# Fitting a nanobody to a ribosomal protein S18 acetyltransferase

A tryptophan on one strand of the target, the ribosomal protein S18-alanine N-acetyltransferase from Megasphaera, offered a broad aromatic face amid a largely polar site. The binder was a nanobody (VHH). All structures and all effects on binding described here came from computation, with none measured at the bench.

Target sequence, possibly a single domain: MSVTIRRAVLQDLPDIIAIEEASFSSPWSHQSLRAEFDNRVARYYVLEGDDGTVAAYADLWLIADEGQLANIAVHPSARGLGYGETLLRTAMEALFHDGCRSVFLEVRLSNAAAIALYEKLGYEKTAIRKGYYSQPVEDAYIMNCTKENYRWLSHLL

Starting nanobody: QVQLQESGGGLVQAGGSLRLSCAASGSTDNIYAMGWYRQAPGKQRELVAAIINGIRIYYANSVKGRFTISRDNAANTVYLQMNSLKPEDTAVYYCNVIIREPGKSPSEYWGQGTQVTVSS

Modelled complex:
Amino acid sequence: MSVTIRRAVLQDLPDIIAIEEASFSSPWSHQSLRAEFDNRVARYYVLEGDDGTVAAYADLWLIADEGQLANIAVHPSARGLGYGETLLRTAMEALFHDGCRSVFLEVRLSNAAAIALYEKLGYEKTAIRKGYYSQPVEDAYIMNCTKENYRWLSHLL
Amino acid sequence: QVQLQESGGGLVQAGGSLRLSCAASGSTDNIYAMGWYRQAPGKQRELVAAIINGIRIYYANSVKGRFTISRDNAANTVYLQMNSLKPEDTAVYYCNVIIREPGKSPSEYWGQGTQVTVSS
Repeated sequence: MSVTIRRAVLQDLPDIIAIEEASFSSPWSHQSLRAEFDNRVARYYVLEGDDGTVAAYADLWLIADEGQLANIAVHPSARGLGYGETLLRTAMEALFHDGCRSVFLEVRLSNAAAIALYEKLGYEKTAIRKGYYSQPVEDAYIMNCTKENYRWLSHLL
Repeated sequence: QVQLQESGGGLVQAGGSLRLSCAASGSTDNIYAMGWYRQAPGKQRELVAAIINGIRIYYANSVKGRFTISRDNAANTVYLQMNSLKPEDTAVYYCNVIIREPGKSPSEYWGQGTQVTVSS
């Protein structure tokens, strides 16, 4: 099985919307997902599964030497295949090669699976933002992964 | 909606100092980044200094050791202290603010720009 990870194009927007709506109780609006194609700091990626369909997307920002994971989702029908990790690693490594020193993210305190993945990659909890999320209201961990702390797959094998 | 008011530009001799300020007003909850860009005639706008995620400070290599960015959180104001100014620092300086809210694309705001002119 092989996957393709590439920069998103506007033609991917319907698939990105479908993934977002299937993945979250409070999805980004269609307008917000569309606007990221015009965001000067955004790096939009899609993952095509082995059947050529778009199965996941990620939206990262780079401002100076600081990255931000703005959003990431895997279609529920494609979960359990390592697509989230593969996509995130590819996107983060591209940022690091472009001079990024570290990547931040926010995650719900209750999202144990996502937190475990981020810690596997070298993210550390650095702060808590109270009441950051809504529907339901929930705090966020702020997590950061420096280039130095990033756990490259080649170094683990 | 965020409004940005810049001040502190002007004409200064080489080796002198200026302090720029940028006050943000309006919907200023969730500021993700505040900073300063500059644009010299015929050149692209470049990032000079920024405070990102409230904790990360960035400086362009050309200004390290001479410029200091700081923020007054109570006033939502960012400052750029510019010391040891050189003619190469002559540019229009723009305040930039990026807002990040969960569930939305970011919003970016720019000030009107303030001229800094450094005479040799």

Numbering is sequential along each chain and follows no antibody scheme. At the start, binder Tyr32, Ile98, Arg100 and Pro106 lay against the target's strand surface around Trp61 and Ile63, while binder Tyr37, Glu108 and Trp110 gathered around target Arg40. Each mutant was made from, and compared with, the best design so far, called the working design.

## 1. Positions 30, 53 and 100

Asn30→Glu, Asn53→Trp and Arg100→Leu had a strongly negative predicted effect. No reliable pose emerged, so only the old contacts could be read. In CDR1, Asn30 had hydrogen-bonded to target Arg129, and in CDR2, Asn53 had only grazed the target. In CDR3, Arg100 had rested on target Trp61, hydrogen-bonded to the Ala70 backbone and formed a salt bridge with Glu106. Leucine can make neither polar link, a plausible but unisolated cause.

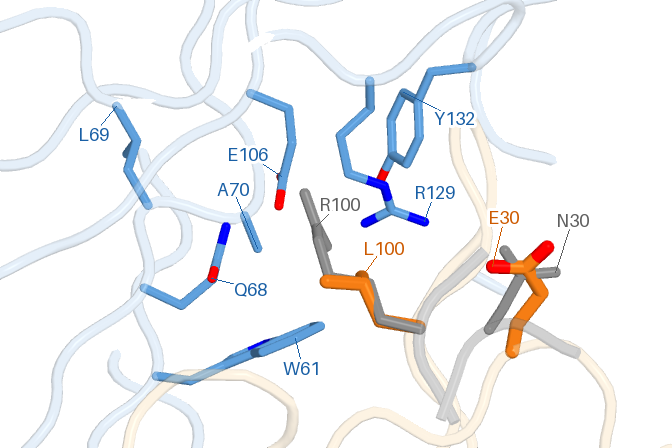
Arg100→Leu and Asn30→Glu near target Trp61, Glu106 and Arg129, with old side chains gray, new ones orange and target residues blue. Each close-up shows one of several predicted models, with close polar atoms joined by dashes; some don't hold up in repeat predictions, and the text doesn't count them.

## 2. Positions 103 and 104

Gly103→Arg and Lys104→Gln, both in CDR3, gave a better predicted binder, which became the working design. Glycine had scarcely reached target Trp28. Arginine lay against target Phe24, Trp28 and Tyr133, formed a salt bridge with Glu20, and hydrogen-bonded to Asn71 and the Ser26 backbone. Its long stem and flat, charged tip suit an aromatic pocket with an acid nearby. Binder position 104 stayed peripheral, so the arginine was the likelier source of the gain.

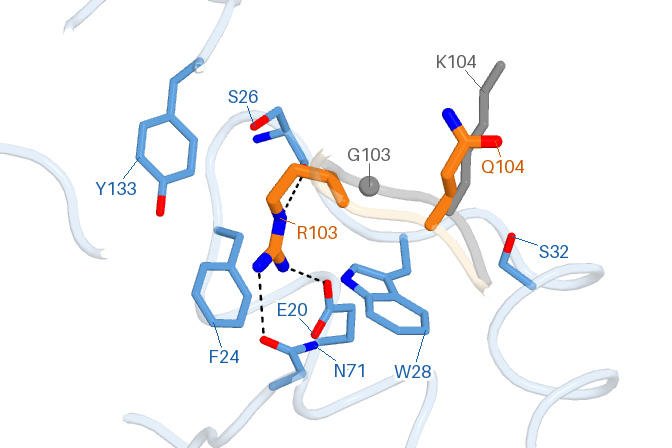
Gly103→Arg and Lys104→Gln with target Glu20, Phe24, Ser26, Trp28 and Tyr133.

## 3. Positions 55 and 103

With Ile55→Val and Arg103→Trp, the predicted effect was negative. Tryptophan kept the packing on the target's three aromatic residues but lost the Glu20 salt bridge and the hydrogen bonds, suggesting that filling this pocket was not enough. The shorter Val55 in CDR2 also lost touch with target Phe104, and binder Tyr32 left Trp61.

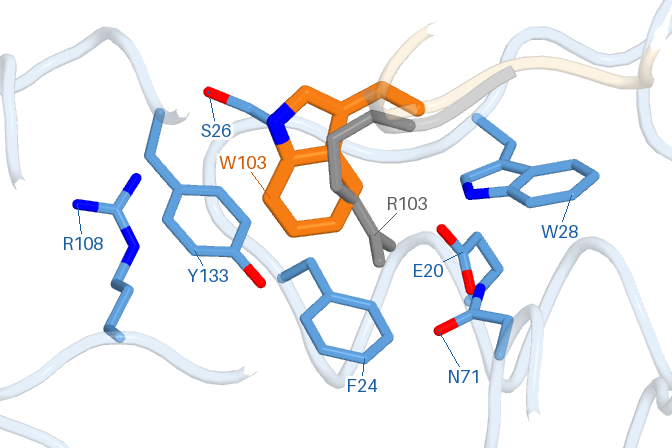
Arg103→Trp with target Glu20, Phe24, Trp28 and Tyr133.

## 4. Positions 102 and 105

Pro102→Ile with Ser105→Arg made a much poorer predicted binder. Isoleucine met target Tyr132 as proline had, though it would restrain CDR3 less. Ser105 had sat against a target helix, hydrogen-bonding to Glu36 and, through its backbone, to Ser32. Arginine touched target Ala35 and Glu36 but made neither bond, perhaps being too large to sit as close.

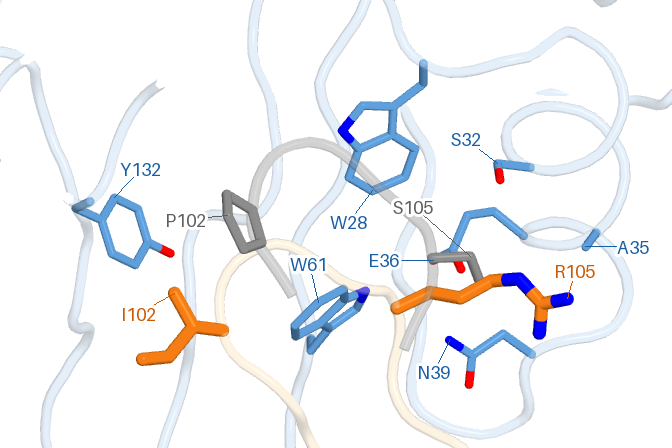
Ser105→Arg and Pro102→Ile with target Ser32, Ala35, Glu36 and Tyr132.

## 5. Positions 56, 104 and 105

The predicted effect of Arg56→Tyr, Gln104→Val and Ser105→Leu was strongly negative. In CDR2, tyrosine exchanged a salt bridge with target Asp65 for hydrogen bonds to Asp65 and Arg101, and removed the like-charge encounter with the latter. Val104 remained marginal. Leu105 touched target Ser32 but lost the serine's hydrogen bonds, which may have outweighed the contacts gained elsewhere.

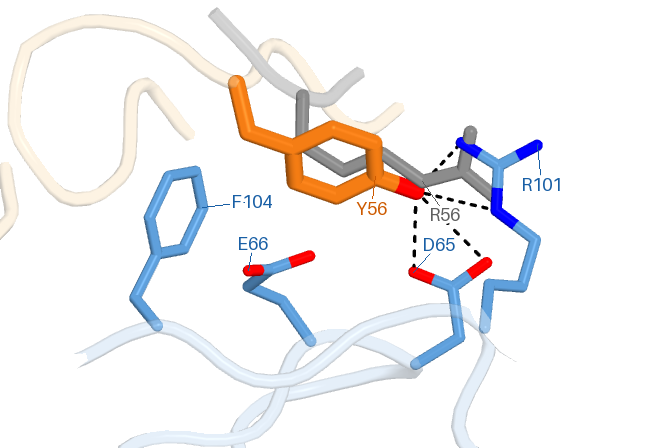
Arg56→Tyr with target Asp65, Glu66 and Arg101.

## 6. Positions 56, 105 and 108

Combining Arg56→Thr, Ser105→Arg and Glu108→Gln produced a far poorer predicted binder. Arg105 now formed a salt bridge with target Glu36, but the backbone bond to Ser32 was absent. Thr56 gave up the bridge to target Asp65. Neutral Gln108 in CDR3 lost the bridge to target Arg40 and lay on Trp61 instead, while framework Tyr37 also released Arg40. Weakening that cluster probably contributed.

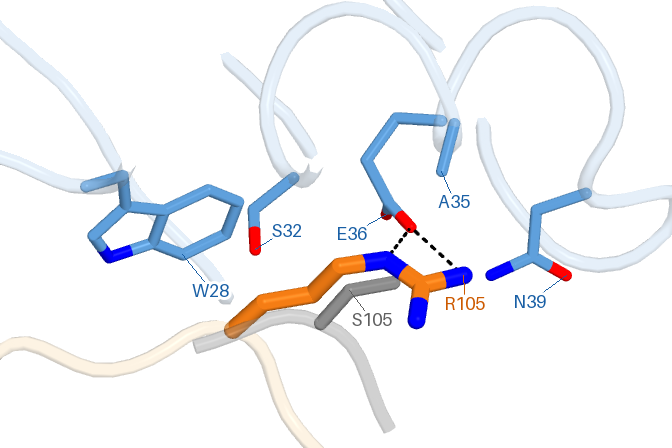
Ser105→Arg with target Trp28, Ser32 and Glu36.

## 7. Positions 56 and 104

Arg56→Ala and Gln104→Ser had an essentially neutral predicted effect, and the working design was kept. Alanine still touched target Glu66, shedding both the attraction to Asp65 and the repulsion from Arg101, which may have cancelled. Binder Ser104 and Ser105 gained hydrogen bonds to target Ser32, while the bond from Ser105 to Glu36 disappeared. Arg56 appeared dispensable, at least in this pairing.

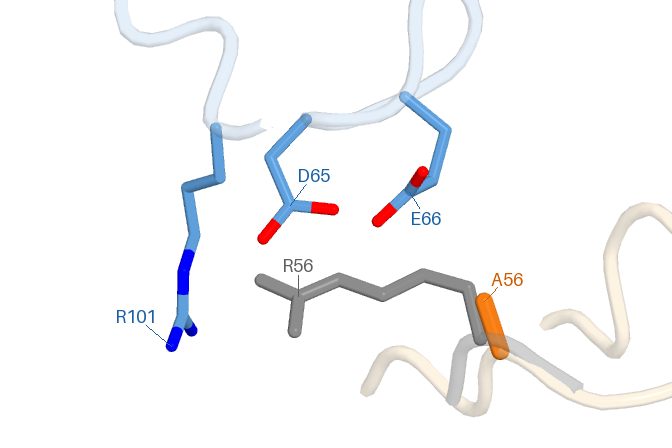
Arg56→Ala with target Asp65, Glu66 and Arg101.

## 8. Positions 96 and 105

For Asn96→Tyr and Ser105→Ala, the predicted effect was negative. At the base of CDR3, tyrosine turned a glancing contact with target Arg40 into packing and a hydrogen bond. Alanine touched target Trp28 and Ser32 but lost the serine's hydrogen bonds, and binder Arg103 came off Trp28. Since alanine is small, bulk alone could not account for the lost bonds at 105; the hydroxyl may have helped seat the loop.

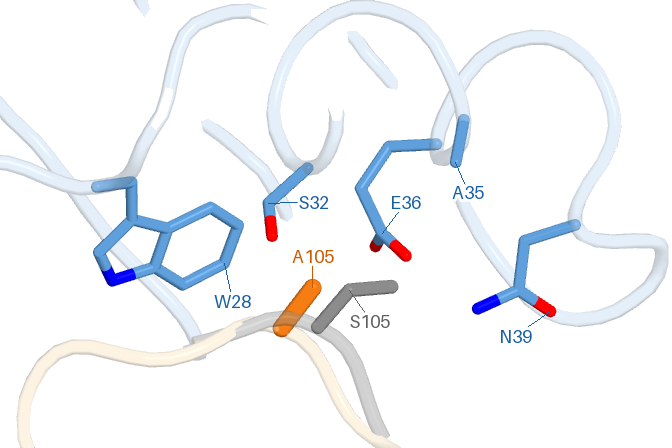
Ser105→Ala with target Trp28, Ser32 and Glu36.

## 9. Positions 58 and 105

The mutant carrying Tyr58→Thr and Ser105→Arg was a poorer predicted binder. Thr58 in CDR2 kept contact with target Ala64 and hydrogen-bonded to Asp65, which lost its bridge to binder Arg56. Arg105 spread along the helix and paired with target Glu36, again without the backbone bond to Ser32. Binder Tyr32 and Arg100 both left target Trp61 as Ile98 moved onto it, so the new contacts seemed to come at the expense of the central fit.

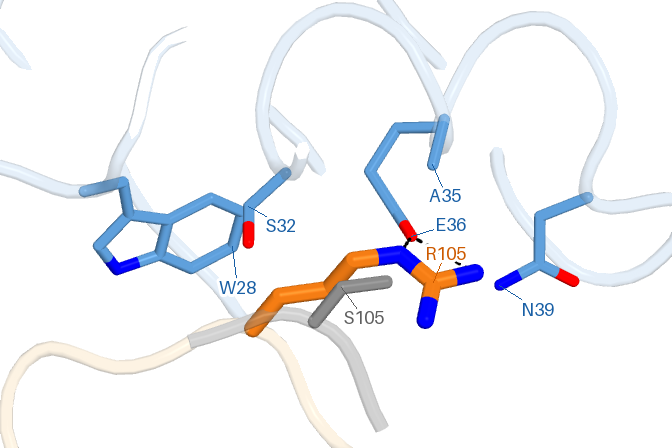
Ser105→Arg with target Trp28, Ser32, Ala35 and Glu36.

## 10. Positions 32, 98 and 104

Tyr32→Leu, Ile98→Pro and Gln104→Val had a large negative predicted effect. The complex could not be modelled with confidence. Tyr32 in CDR1 had covered target Trp61, Ile63 and Gln68, and Ile98 in CDR3 had also rested on Ile63. Losing the aromatic ring, or distorting the backbone with proline, could have disrupted this patch. Binder Gln104 had contributed little contact.

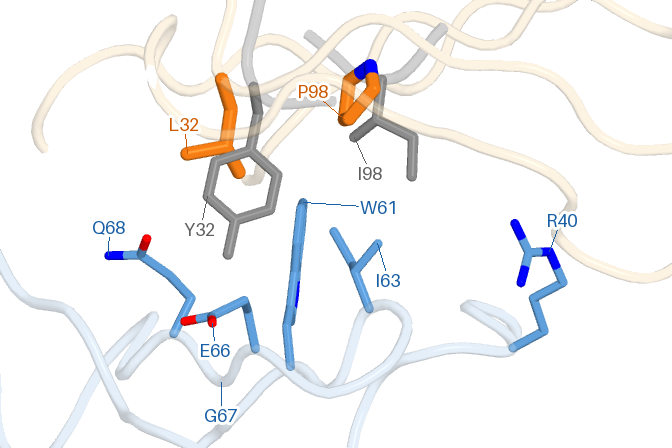
Tyr32→Leu and Ile98→Pro with target Trp61, Ile63 and Gln68.

## 11. Positions 32 and 56

A poorer predicted binder came from Tyr32→Phe and Arg56→Phe. Without the hydroxyl, binder residue 32 kept target Ile63 and Gln68 but lost Trp61. Phe56 retained only the contact with target Glu66, and neighbouring Ile55 left target Phe104. The earlier tolerance of alanine at 56 cast suspicion on position 32, although a bulky ring at 56 could have carried its own cost.

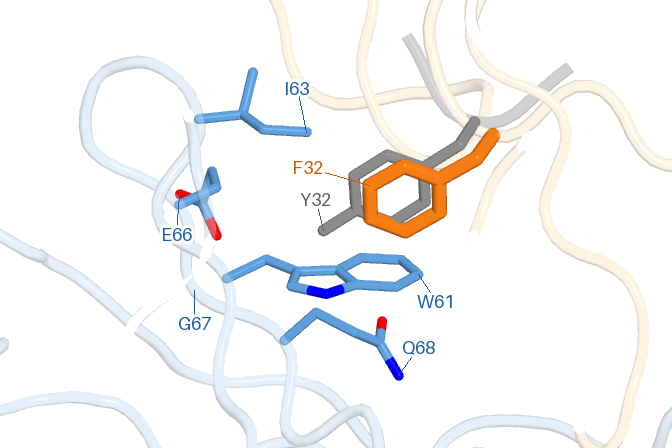
Tyr32→Phe with target Trp61, Ile63 and Gln68.

## 12. Positions 58 and 105

Tyr58→Asp together with Ser105→Tyr made a much poorer predicted binder. No dependable pose was found. Aspartate would bring a negative charge near target Asp65 and Glu66, where a ring had lain on Ala64. Tyrosine would put a large ring where serine had fitted against the target helix. Either could explain the result.

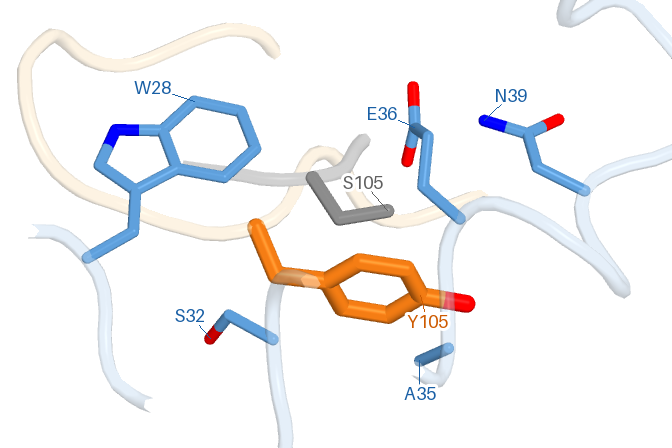
Ser105→Tyr with target Trp28, Ser32 and Glu36.

## 13. Positions 29 and 33

The predicted effect of Asp29→Ser and Ala33→Val in CDR1 was positive, and both passed into the working design. Position 29 made no lasting contact in either form. Valine packed on target Ile63, which alanine had only brushed, so better hydrophobic filling was the likely benefit. Binder Tyr58 also reached target Asp65. Meanwhile, binder Tyr32 lost target Gln68, Ile52 lost Ile63, and Arg103 lost its bond to Asn71.

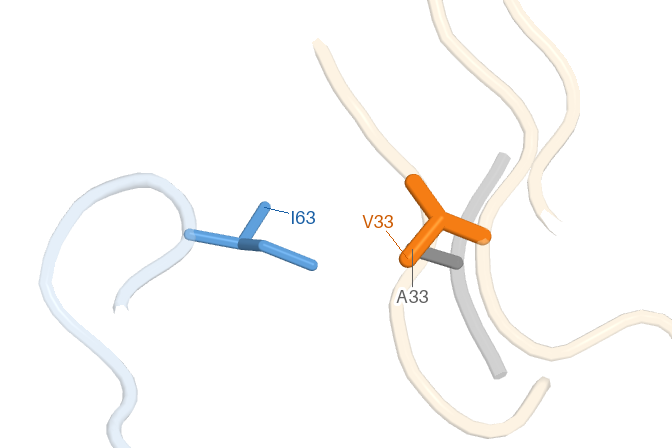
Ala33→Val with target Ile63.

## 14. Positions 103 and 106

With Arg103→Ser and Pro106→Thr in CDR3, the predicted effect was strongly negative. Serine only skimmed target Ser26 and Trp28, giving up the aromatic packing, the backbone hydrogen bond and the Glu20 salt bridge. Threonine kept proline's contact with target Trp61 and added a hydrogen bond to Asn39. The emptied pocket was the likelier cause, though a looser loop may have contributed.

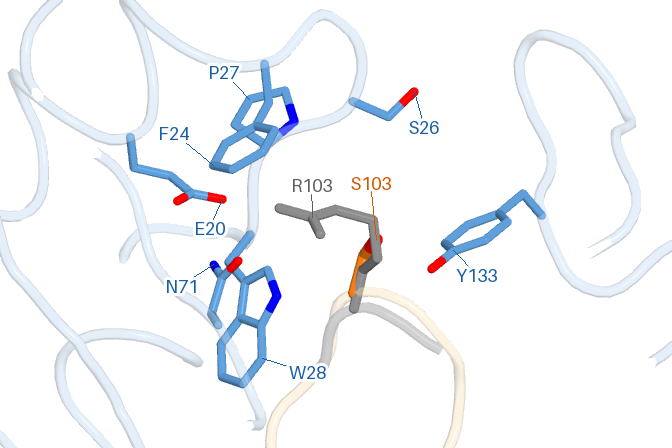
Arg103→Ser with target Glu20, Phe24, Ser26 and Trp28.

## 15. Positions 53, 58 and 99

Asn53→Asp, Tyr58→Phe and Ile99→Val yielded a better predicted binder, and all were carried forward. Asp53 traded a hydrogen bond with target Glu66 for a salt bridge with Arg129, the most evident explanation. Phe58 lay on target Ala64 and Asp65 just as tyrosine had, and position 99 in CDR3 remained without stable contact. Binder Arg56 left target Asp65 and gained Phe104, while Arg100 lost Gln68.

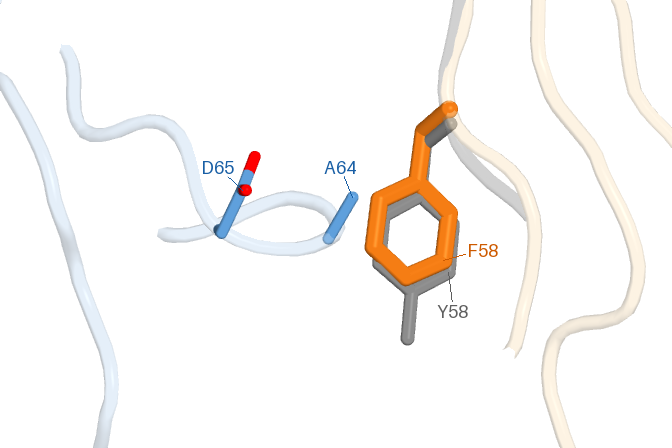
Tyr58→Phe with target Ala64 and Asp65.

## 16. Positions 33, 53 and 100

The mutant with Val33→Tyr, Asp53→Pro and Arg100→Lys was a far poorer predicted binder. Tyr33 still lay on target Ile63, and Lys100 preserved the contact with Trp61 and the bridge to Glu106. Pro53 lost the Arg129 salt bridge and may have reshaped CDR2, as binder Arg56 returned to target Asp65 and the like-charged Arg101. Those were the clearest changes, but a poorer fit at 33 or 100 could not be excluded.

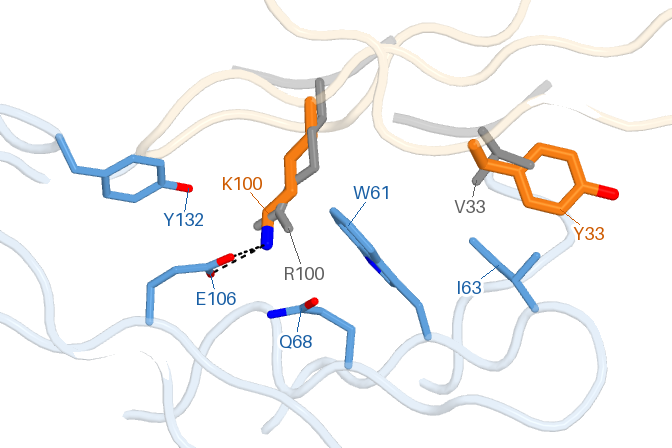
Arg100→Lys and Val33→Tyr with target Trp61, Ile63 and Glu106.

## The resulting design

Mutant 15 was the best overall, a far better predicted binder than the start, with a confidently modelled interface. It carried Asp29→Ser, Ala33→Val, Asn53→Asp, Tyr58→Phe, Ile99→Val, Gly103→Arg and Lys104→Gln.

Final nanobody: QVQLQESGGGLVQAGGSLRLSCAASGSTSNIYVMGWYRQAPGKQRELVAAIIDGIRIFYANSVKGRFTISRDNAANTVYLQMNSLKPEDTAVYYCNVIVREPRQSPSEYWGQGTQVTVSS

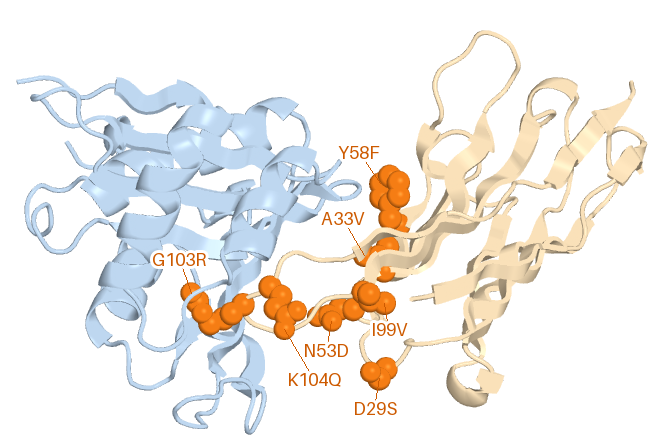
The whole final complex, with the target pale blue, the binder pale orange and side chains that differ from the start as orange spheres.

## What this target wants

No replacement was tried alone, so these preferences are inferences. The predictions favor arginine at binder position 103, where it can both pack among target Phe24, Trp28 and Tyr133 and pair with Glu20. They favor covering target Trp61 and Ile63 with binder Tyr32, a compact hydrophobic residue such as valine at 33, and Pro106.

Around that centre, the predictions favor complementary charges: binder Arg100 against target Glu106, Asp53 against Arg129, and Glu108 against Arg40, supported by framework Tyr37 and Trp110. An aromatic ring at binder position 58 suits target Ala64, and a small, polar serine at 105 suits the helix bearing Ser32 and Glu36. Binder positions 56 and 104 appeared more forgiving.

The predictions argue against replacing binder Ser105, since every mutant that did so fared worse, even with a new salt bridge. They also disfavor removing the charge at 100, 103 or 108, altering Tyr32, introducing proline at 53 or 98, and placing an acid at 58 beside the target's acidic loop.